Side-chain swaps in a minibinder against a cupin

The target is a cupin from Aquificota, possibly a single domain of the protein: MAQVVSTQEREFSPLSPTKKVLLNQEGLRSILFCLKEGQRIPLHTSPYRVITLVLSGRGMFFLGSEENSVELKEGDYVFYERQEPHGFYALEDMVVLAFVF

The starting binder is a helical miniprotein of 73 residues: EKDELLAKLSPKARGYFMAYFVASLDFDDPEAEEELWSILRTSKTDEEIKAKIQALIDRVKKKQAAAAARVNS

Predicted starting complex, target first:
Amino acid sequence: MAQVVSTQEREFSPLSPTKKVLLNQEGLRSILFCLKEGQRIPLHTSPYRVITLVLSGRGMFFLGSEENSVELKEGDYVFYERQEPHGFYALEDMVVLAFVF
Amino acid sequence: EKDELLAKLSPKARGYFMAYFVASLDFDDPEAEEELWSILRTSKTDEEIKAKIQALIDRVKKKQAAAAARVNS
Repeated sequence: MAQVVSTQEREFSPLSPTKKVLLNQEGLRSILFCLKEGQRIPLHTSPYRVITLVLSGRGMFFLGSEENSVELKEGDYVFYERQEPHGFYALEDMVVLAFVF
Repeated sequence: EKDELLAKLSPKARGYFMAYFVASLDFDDPEAEEELWSILRTSKTDEEIKAKIQALIDRVKKKQAAAAARVNS
């Protein structure tokens, strides 16, 4: 059954990135991250595949290591394979939608 | 509120909070989320925060591994 999901409820914290699980079904999660400039999601791995899409702002996204990063902006996304290290940090206030599948 | 709890954490305790934040990304556990905030609200020392958050991370990772095994089997 289809579910309508909104990304418009965006909550930032000056002290930490925030996360909000927008969809959680077997085999698929979506998570909304809101980061103030300078905040980061540290490099980590997942047993799942991950897509991260920038909805607003811009940031640096780690591609396997912190030394290998790329700037993404509104409308850009990156796909990570299972177990591929990833993370990101905000170059300005940034909203990221992640799909984990 | 949550910002008030975060504001009073030492740098070391913030590190433990972030370790949980990252560990929780692969598995949704609302009860563990509530327990996290209770740990931050009630603990008196960085050592207590470390021990309790690490135990919480271990439980979440165990649940994640069990859930992944069921989906992949």

The site spans several strands of the target and the loops beside them. The binder's second helix lies across target Pro17, Lys19, Phe33, Ile41, Pro42 and His44, and the loop after it reaches target Asn24, Arg29, Ser46 and Tyr48. Its first helix meets target Ser13 and Leu15. All structures and binding outcomes here are computed predictions, not assay results.

The first design carries L25A in the second helix, and predicted binding is essentially unchanged. Binder Leu25 rests against target Lys19, Phe33 and His44, with a backbone hydrogen bond to Arg29, whereas alanine keeps only Phe33. New backbone bonds from binder Ser24 and Phe27 to target Lys19 may compensate. The starting binder remains the current lead.

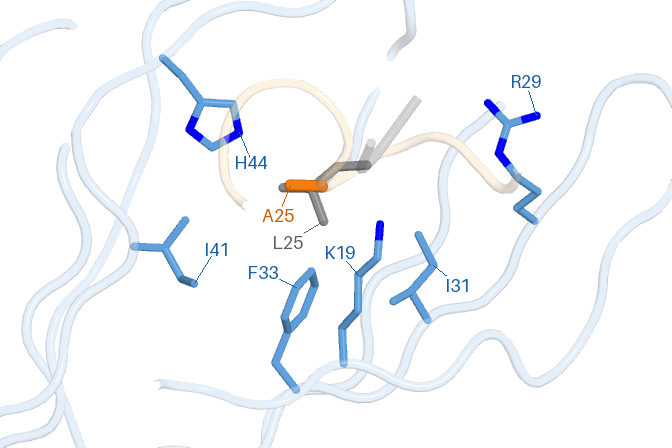
L25A, with the old side chain gray, the new one orange, and target Lys19, Arg29, Ile31, Phe33, Ile41 and His44 blue. Each close-up shows one of several predicted models, with close polar atoms joined by dashes; the text follows the consensus of the predictions, so the two can differ.

Q64I, in the fourth helix, improves predicted binding. Glutamine only grazes target Pro47 and Tyr48, while isoleucine settles against Pro47, whose nonpolar ring plausibly suits a hydrocarbon partner. This design becomes the current lead.

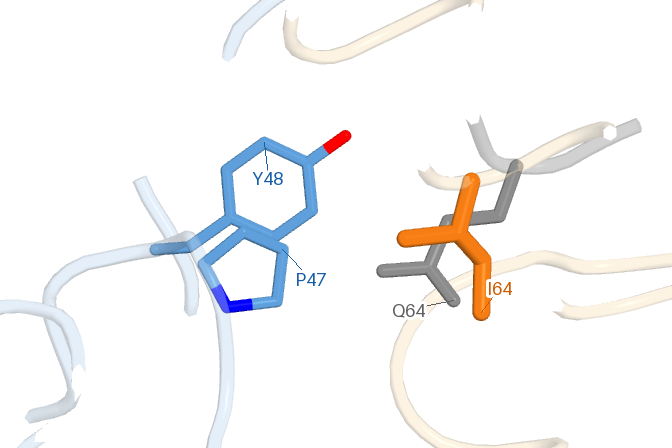
Q64I beside target Pro47 and Tyr48.

With F21W, in the second helix, predicted binding stays about level. Either ring contacts target Pro17, Thr18, Lys19, Phe33 and Ile41. Binder Asp28 gains a salt bridge to target Arg29, but the first helix lets go of target Ser13 and Leu15. The swap is not kept.

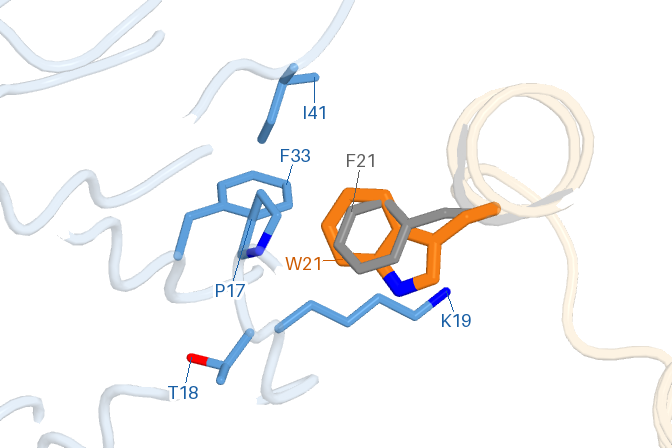
F21W among target Pro17, Thr18, Lys19, Phe33 and Ile41.

F21L sharply reduces predicted binding. The binder can no longer be placed reliably on the target, which suggests that a smaller aliphatic group cannot stand in for the broad face of the ring.

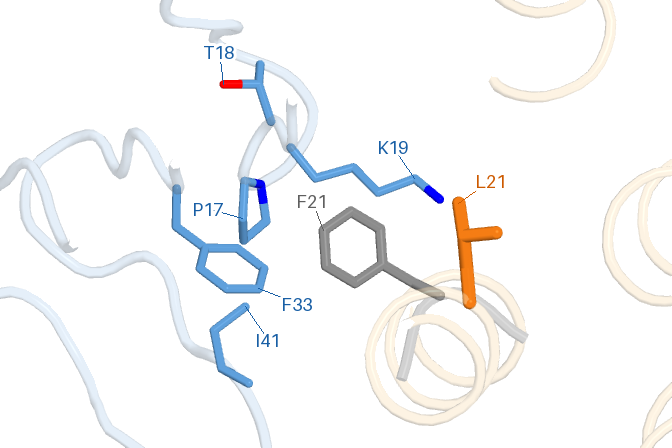
F21L among target Pro17, Thr18, Lys19, Phe33 and Ile41.

The F21Q design is predicted to bind far more weakly. Again no dependable arrangement emerges. A polar amide is probably a poor match for this largely nonpolar patch.

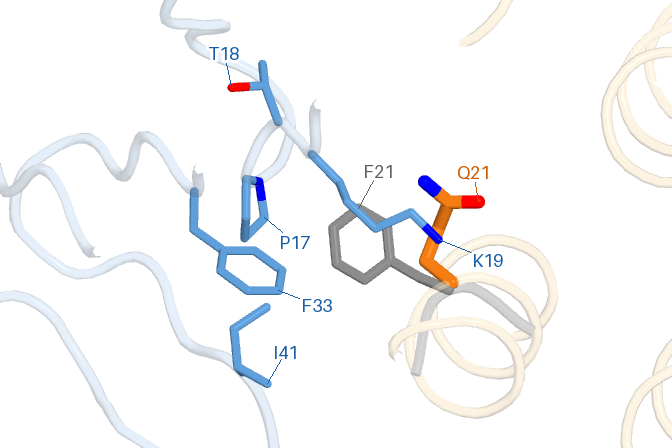
F21Q among target Pro17, Thr18, Lys19, Phe33 and Ile41.

L25A, now made alongside binder Ile64, improves predicted binding and joins the current lead. Leucine here presses on target Lys19 and Phe33, which alanine merely brushes, and binder Glu33 loses its salt bridge to Lys19. These contacts do not explain the gain, but the same swap evidently can fare differently in another background.

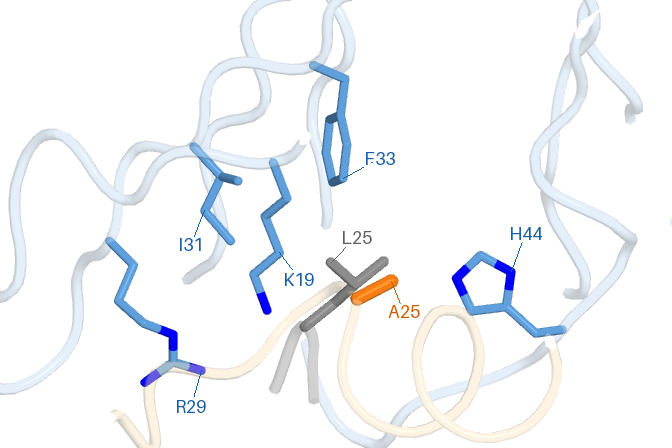
L25A with target Lys19, Arg29, Ile31, Phe33 and His44.

Repeated on this lead, F21Q reduces predicted binding. Of the ring's partners, glutamine retains only a faint touch on target Pro17, and binder Met18 loses its hold on that proline. New contacts with target His44 apparently fall short of compensating.

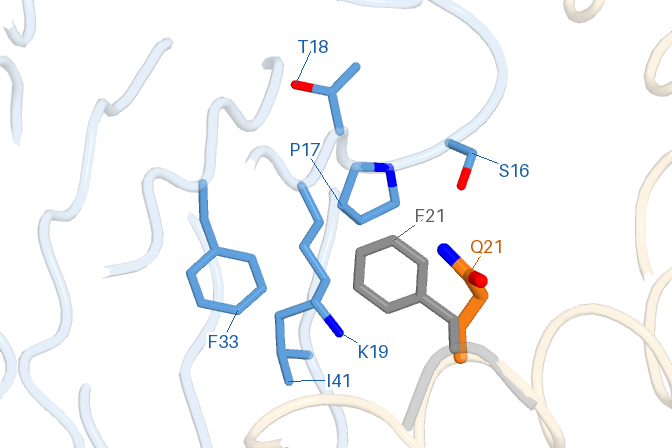
F21Q with target Ser16, Pro17, Thr18, Lys19, Phe33 and Ile41.

The design with D3E, in the first helix, is predicted to bind more tightly and becomes the current lead. Aspartate hydrogen-bonds to target Ser13, whereas glutamate lies against Leu15. The extra methylene may help it reach that leucine with no change in charge.

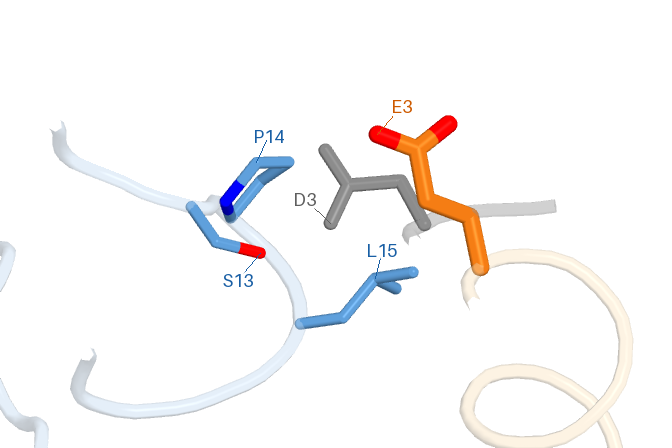
D3E beside target Ser13, Pro14 and Leu15.

M18V, in the second helix, greatly reduces predicted binding. Methionine spans target Pro17 and Pro42, while valine makes no lasting contact, probably because it is too short. Binder Ala7 and Arg14 also lose their contacts with target Leu15.

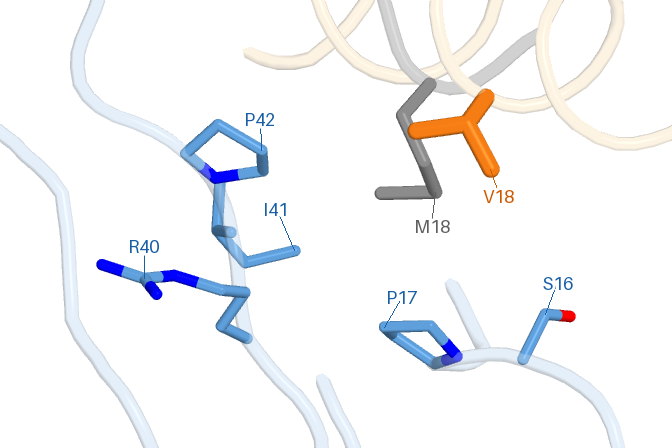
M18V with target Ser16, Pro17, Arg40, Ile41 and Pro42.

For E3L/A68G, predicted binding is much reduced. Binder Leu3 keeps target Leu15 and adds Pro14. In the fourth helix, Ala68 sits against target Pro47 and Tyr48, with a backbone hydrogen bond to the latter, while glycine scarcely reaches Pro47. Glycine may also loosen the helix, but the effects of the two swaps cannot be separated.

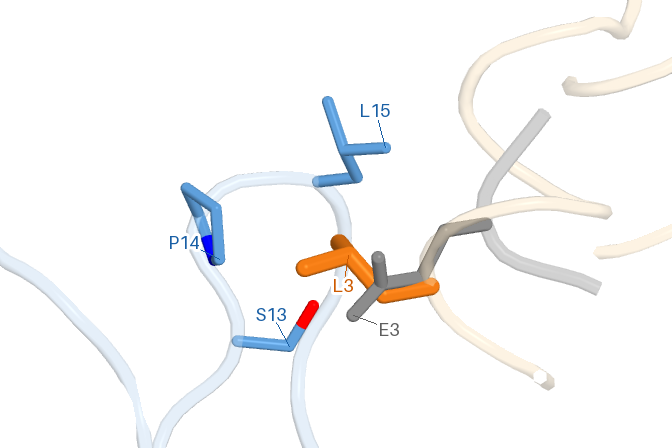
E3L beside target Ser13, Pro14 and Leu15.

D26H, in the loop after the second helix, strongly reduces predicted binding. Aspartate hydrogen-bonds to target Ser46 and leans on Tyr48. Histidine instead meets target Val50 and Val100 and bonds to Arg29 through the backbone. A compact carboxylate seems better suited to the serine hydroxyl and the nearby positive charge.

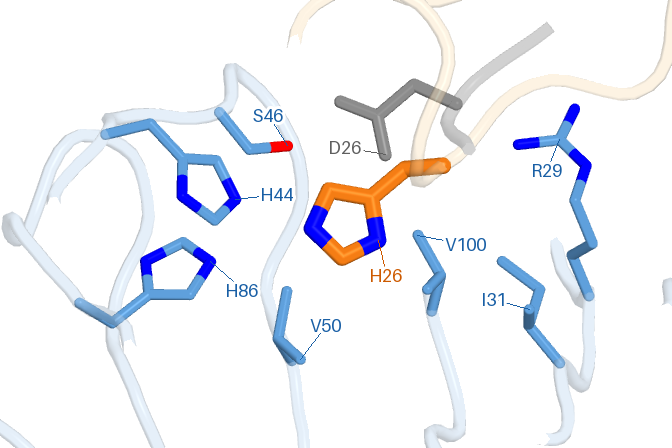
D26H with target Arg29, Ile31, His44, Ser46, Val50, His86 and Val100.

With S24Y, in the second helix, the design is predicted to bind much more weakly. Serine hydrogen-bonds to target Lys19, but the tyrosine variant has no trustworthy bound structure to compare. Crowding by the large ring is one possible cause.

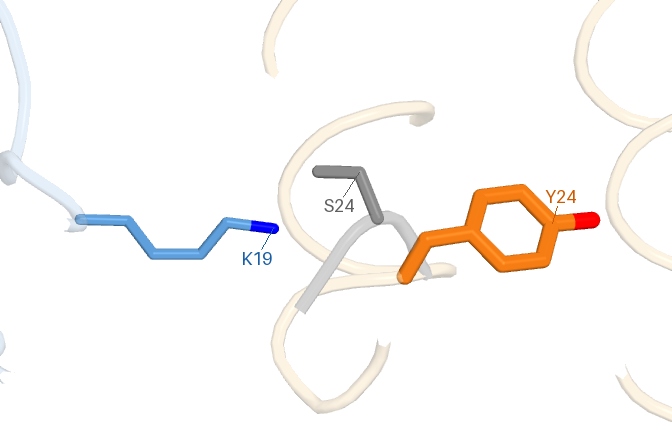
S24Y beside target Lys19.

The loop swap F27Y reduces predicted binding. Phenylalanine only skims target Arg29, and tyrosine gains a backbone hydrogen bond to Lys19. The cost may lie elsewhere, since binder Ala7 parts from target Leu15 and binder Met18 from target Pro42.

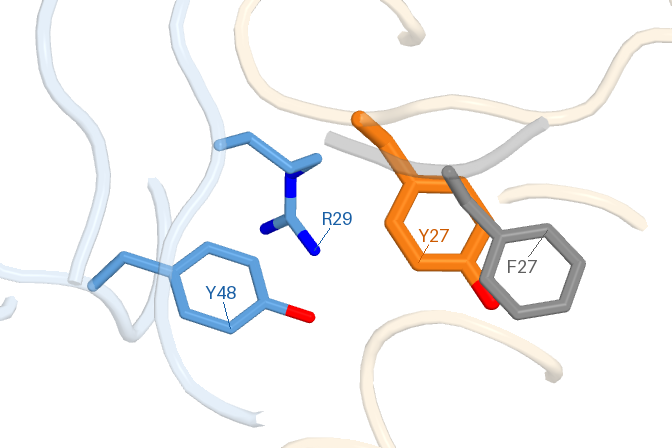
F27Y beside target Arg29 and Tyr48.

F21W, made now in the presence of binder Glu3 and Ala25, severely reduces predicted binding. Phenylalanine still occupies its patch around target Phe33, but tryptophan leaves the binder's placement uncertain. The earlier tolerance of the larger ring thus appears to depend on the surrounding sequence.

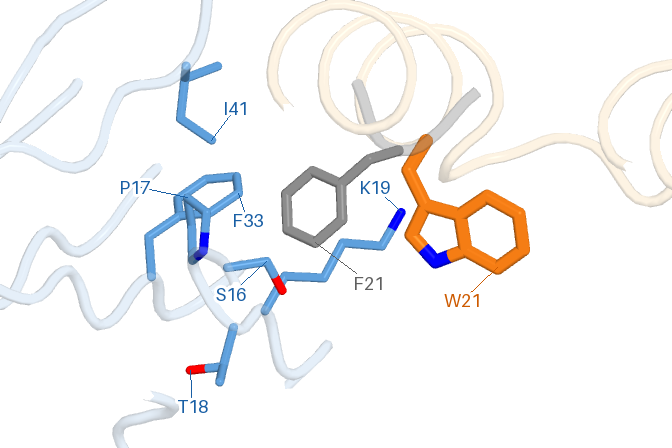
F21W with target Ser16, Pro17, Thr18, Lys19, Phe33 and Ile41.

Under F21E, predicted binding falls steeply. Glutamate holds none of the ring's contacts, even with the positive target Lys19 nearby. Burying a charge against target Phe33 and Ile41 would probably be costly.

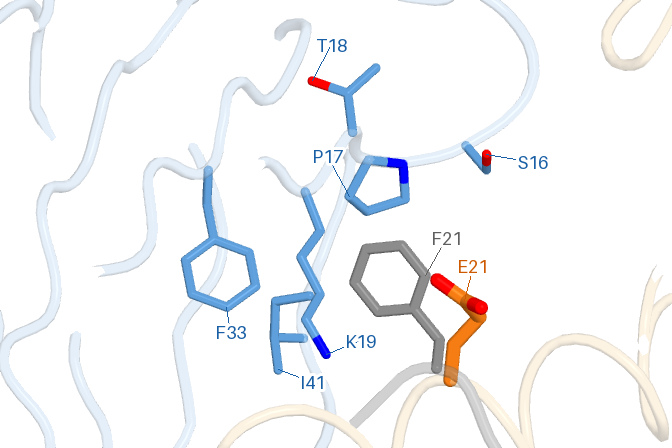
F21E with target Ser16, Pro17, Thr18, Lys19, Phe33 and Ile41.

N72E, near the end of the fourth helix, reduces predicted binding. Asparagine hydrogen-bonds to target Arg82, whereas glutamate finds no stable partner, and binder Ala68 loses its backbone bond to target Tyr48. An opposite charge nearby does not guarantee a salt bridge.

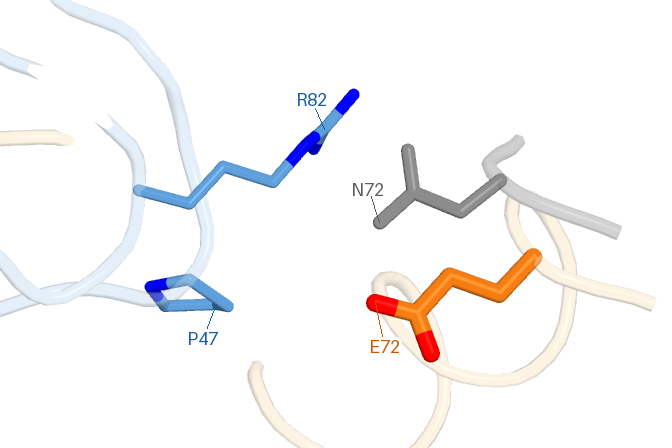
N72E beside target Pro47 and Arg82.

V22A/A67D improves predicted binding, and both swaps enter the current lead. Binder Val22 touches target Pro42 and His44, while alanine keeps only Pro42, and binder Ala25 picks up His44. Binder Ala67 hardly meets target Tyr48, but aspartate hydrogen-bonds to it and forms a salt bridge with target Arg29. That pairing is a plausible source of the gain, though neither swap is tested alone.

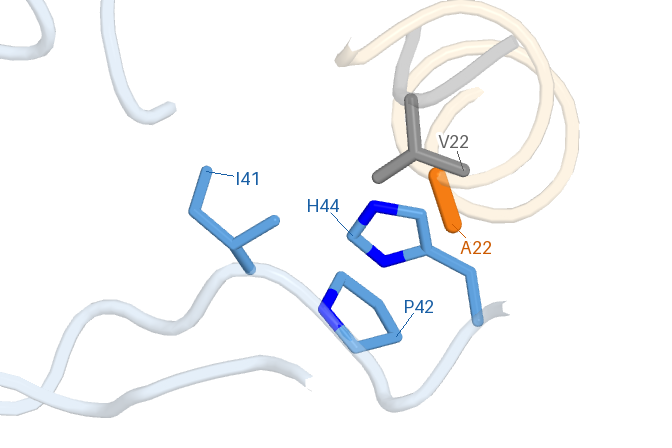
V22A beside target Ile41, Pro42 and His44.

The A25Y design is predicted to bind far more weakly. Tyrosine adds target Phe33, Ile41 and Phe88 to alanine's contact with His44. However, binder Asp26 loses its hydrogen bond to His44, and binder Phe27 comes off target Arg29. The added bulk may disturb the neighbouring loop at a cost that outweighs the new packing.

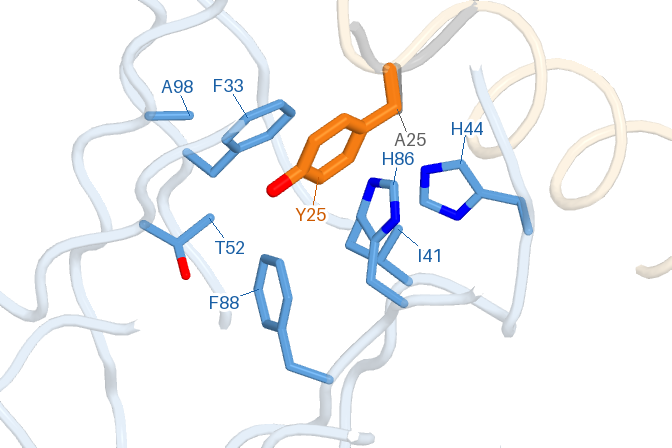
A25Y with target Phe33, Ile41, His44, Thr52, His86, Phe88 and Ala98.

With M18E, predicted binding is reduced. Glutamate gives up methionine's packing against target Pro17 and Pro42, only glancing off the latter. Taken with the valine result, this suggests that the position needs both reach and nonpolar character.

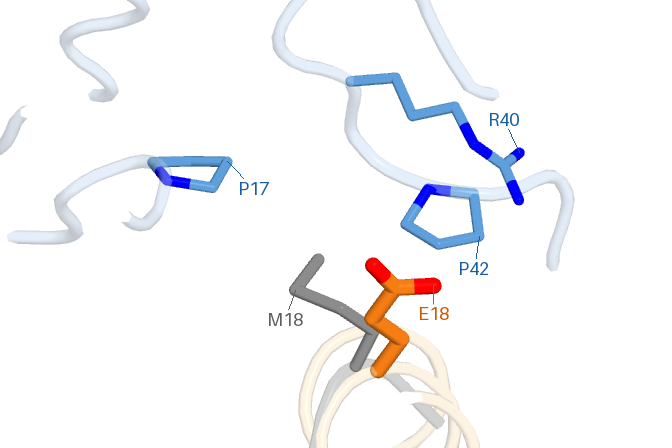
M18E beside target Pro17, Arg40 and Pro42.

The best design overall carries D3E/V22A/L25A/Q64I/A67D. It is predicted to bind far more tightly than the start, with a confidently modelled interface: EKEELLAKLSPKARGYFMAYFAASADFDDPEAEEELWSILRTSKTDEEIKAKIQALIDRVKKKIAADAARVNS

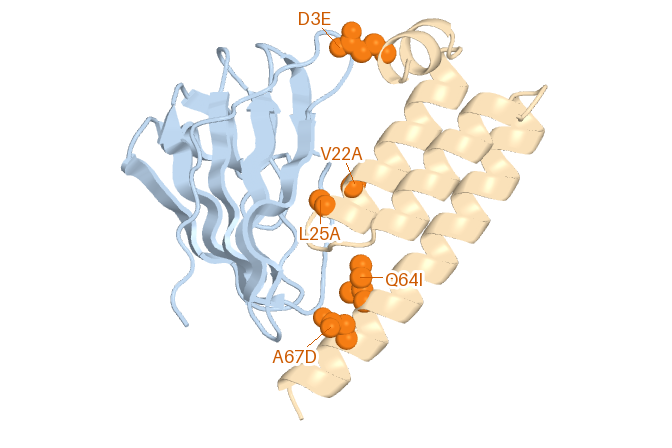
The whole final complex, with the target pale blue, the binder pale orange and the side chains that differ from the start as orange spheres.

Against this target, the predictions favor a second helix anchored by Phe21, on the patch formed by target Pro17, Lys19, Phe33 and Ile41, and by a long, nonpolar Met18 between target Pro17 and Pro42. They favor small residues nearby, namely binder Ser24, Ala25 and, with less certainty, Ala22. In the following loop they prefer Phe27 and Asp26, the latter hydrogen-bonded in the best design to target His44, Ser46 and His86.

On the flanks, the predictions favor binder Glu3, although it has no steady contact in the final complex, and a fourth helix that sets nonpolar Ile64 and Ala68 against target Pro47. That helix also pairs Asp67 with target Arg29 and Tyr48, and Asn72 with target Arg82; the evidence for positions 67 and 68 comes only from double swaps. The predictions disfavor replacing binder Phe21, even with tryptophan, shortening or charging Met18, and placing tyrosine at 24, 25 or 27, histidine at 26 or glutamate at 72.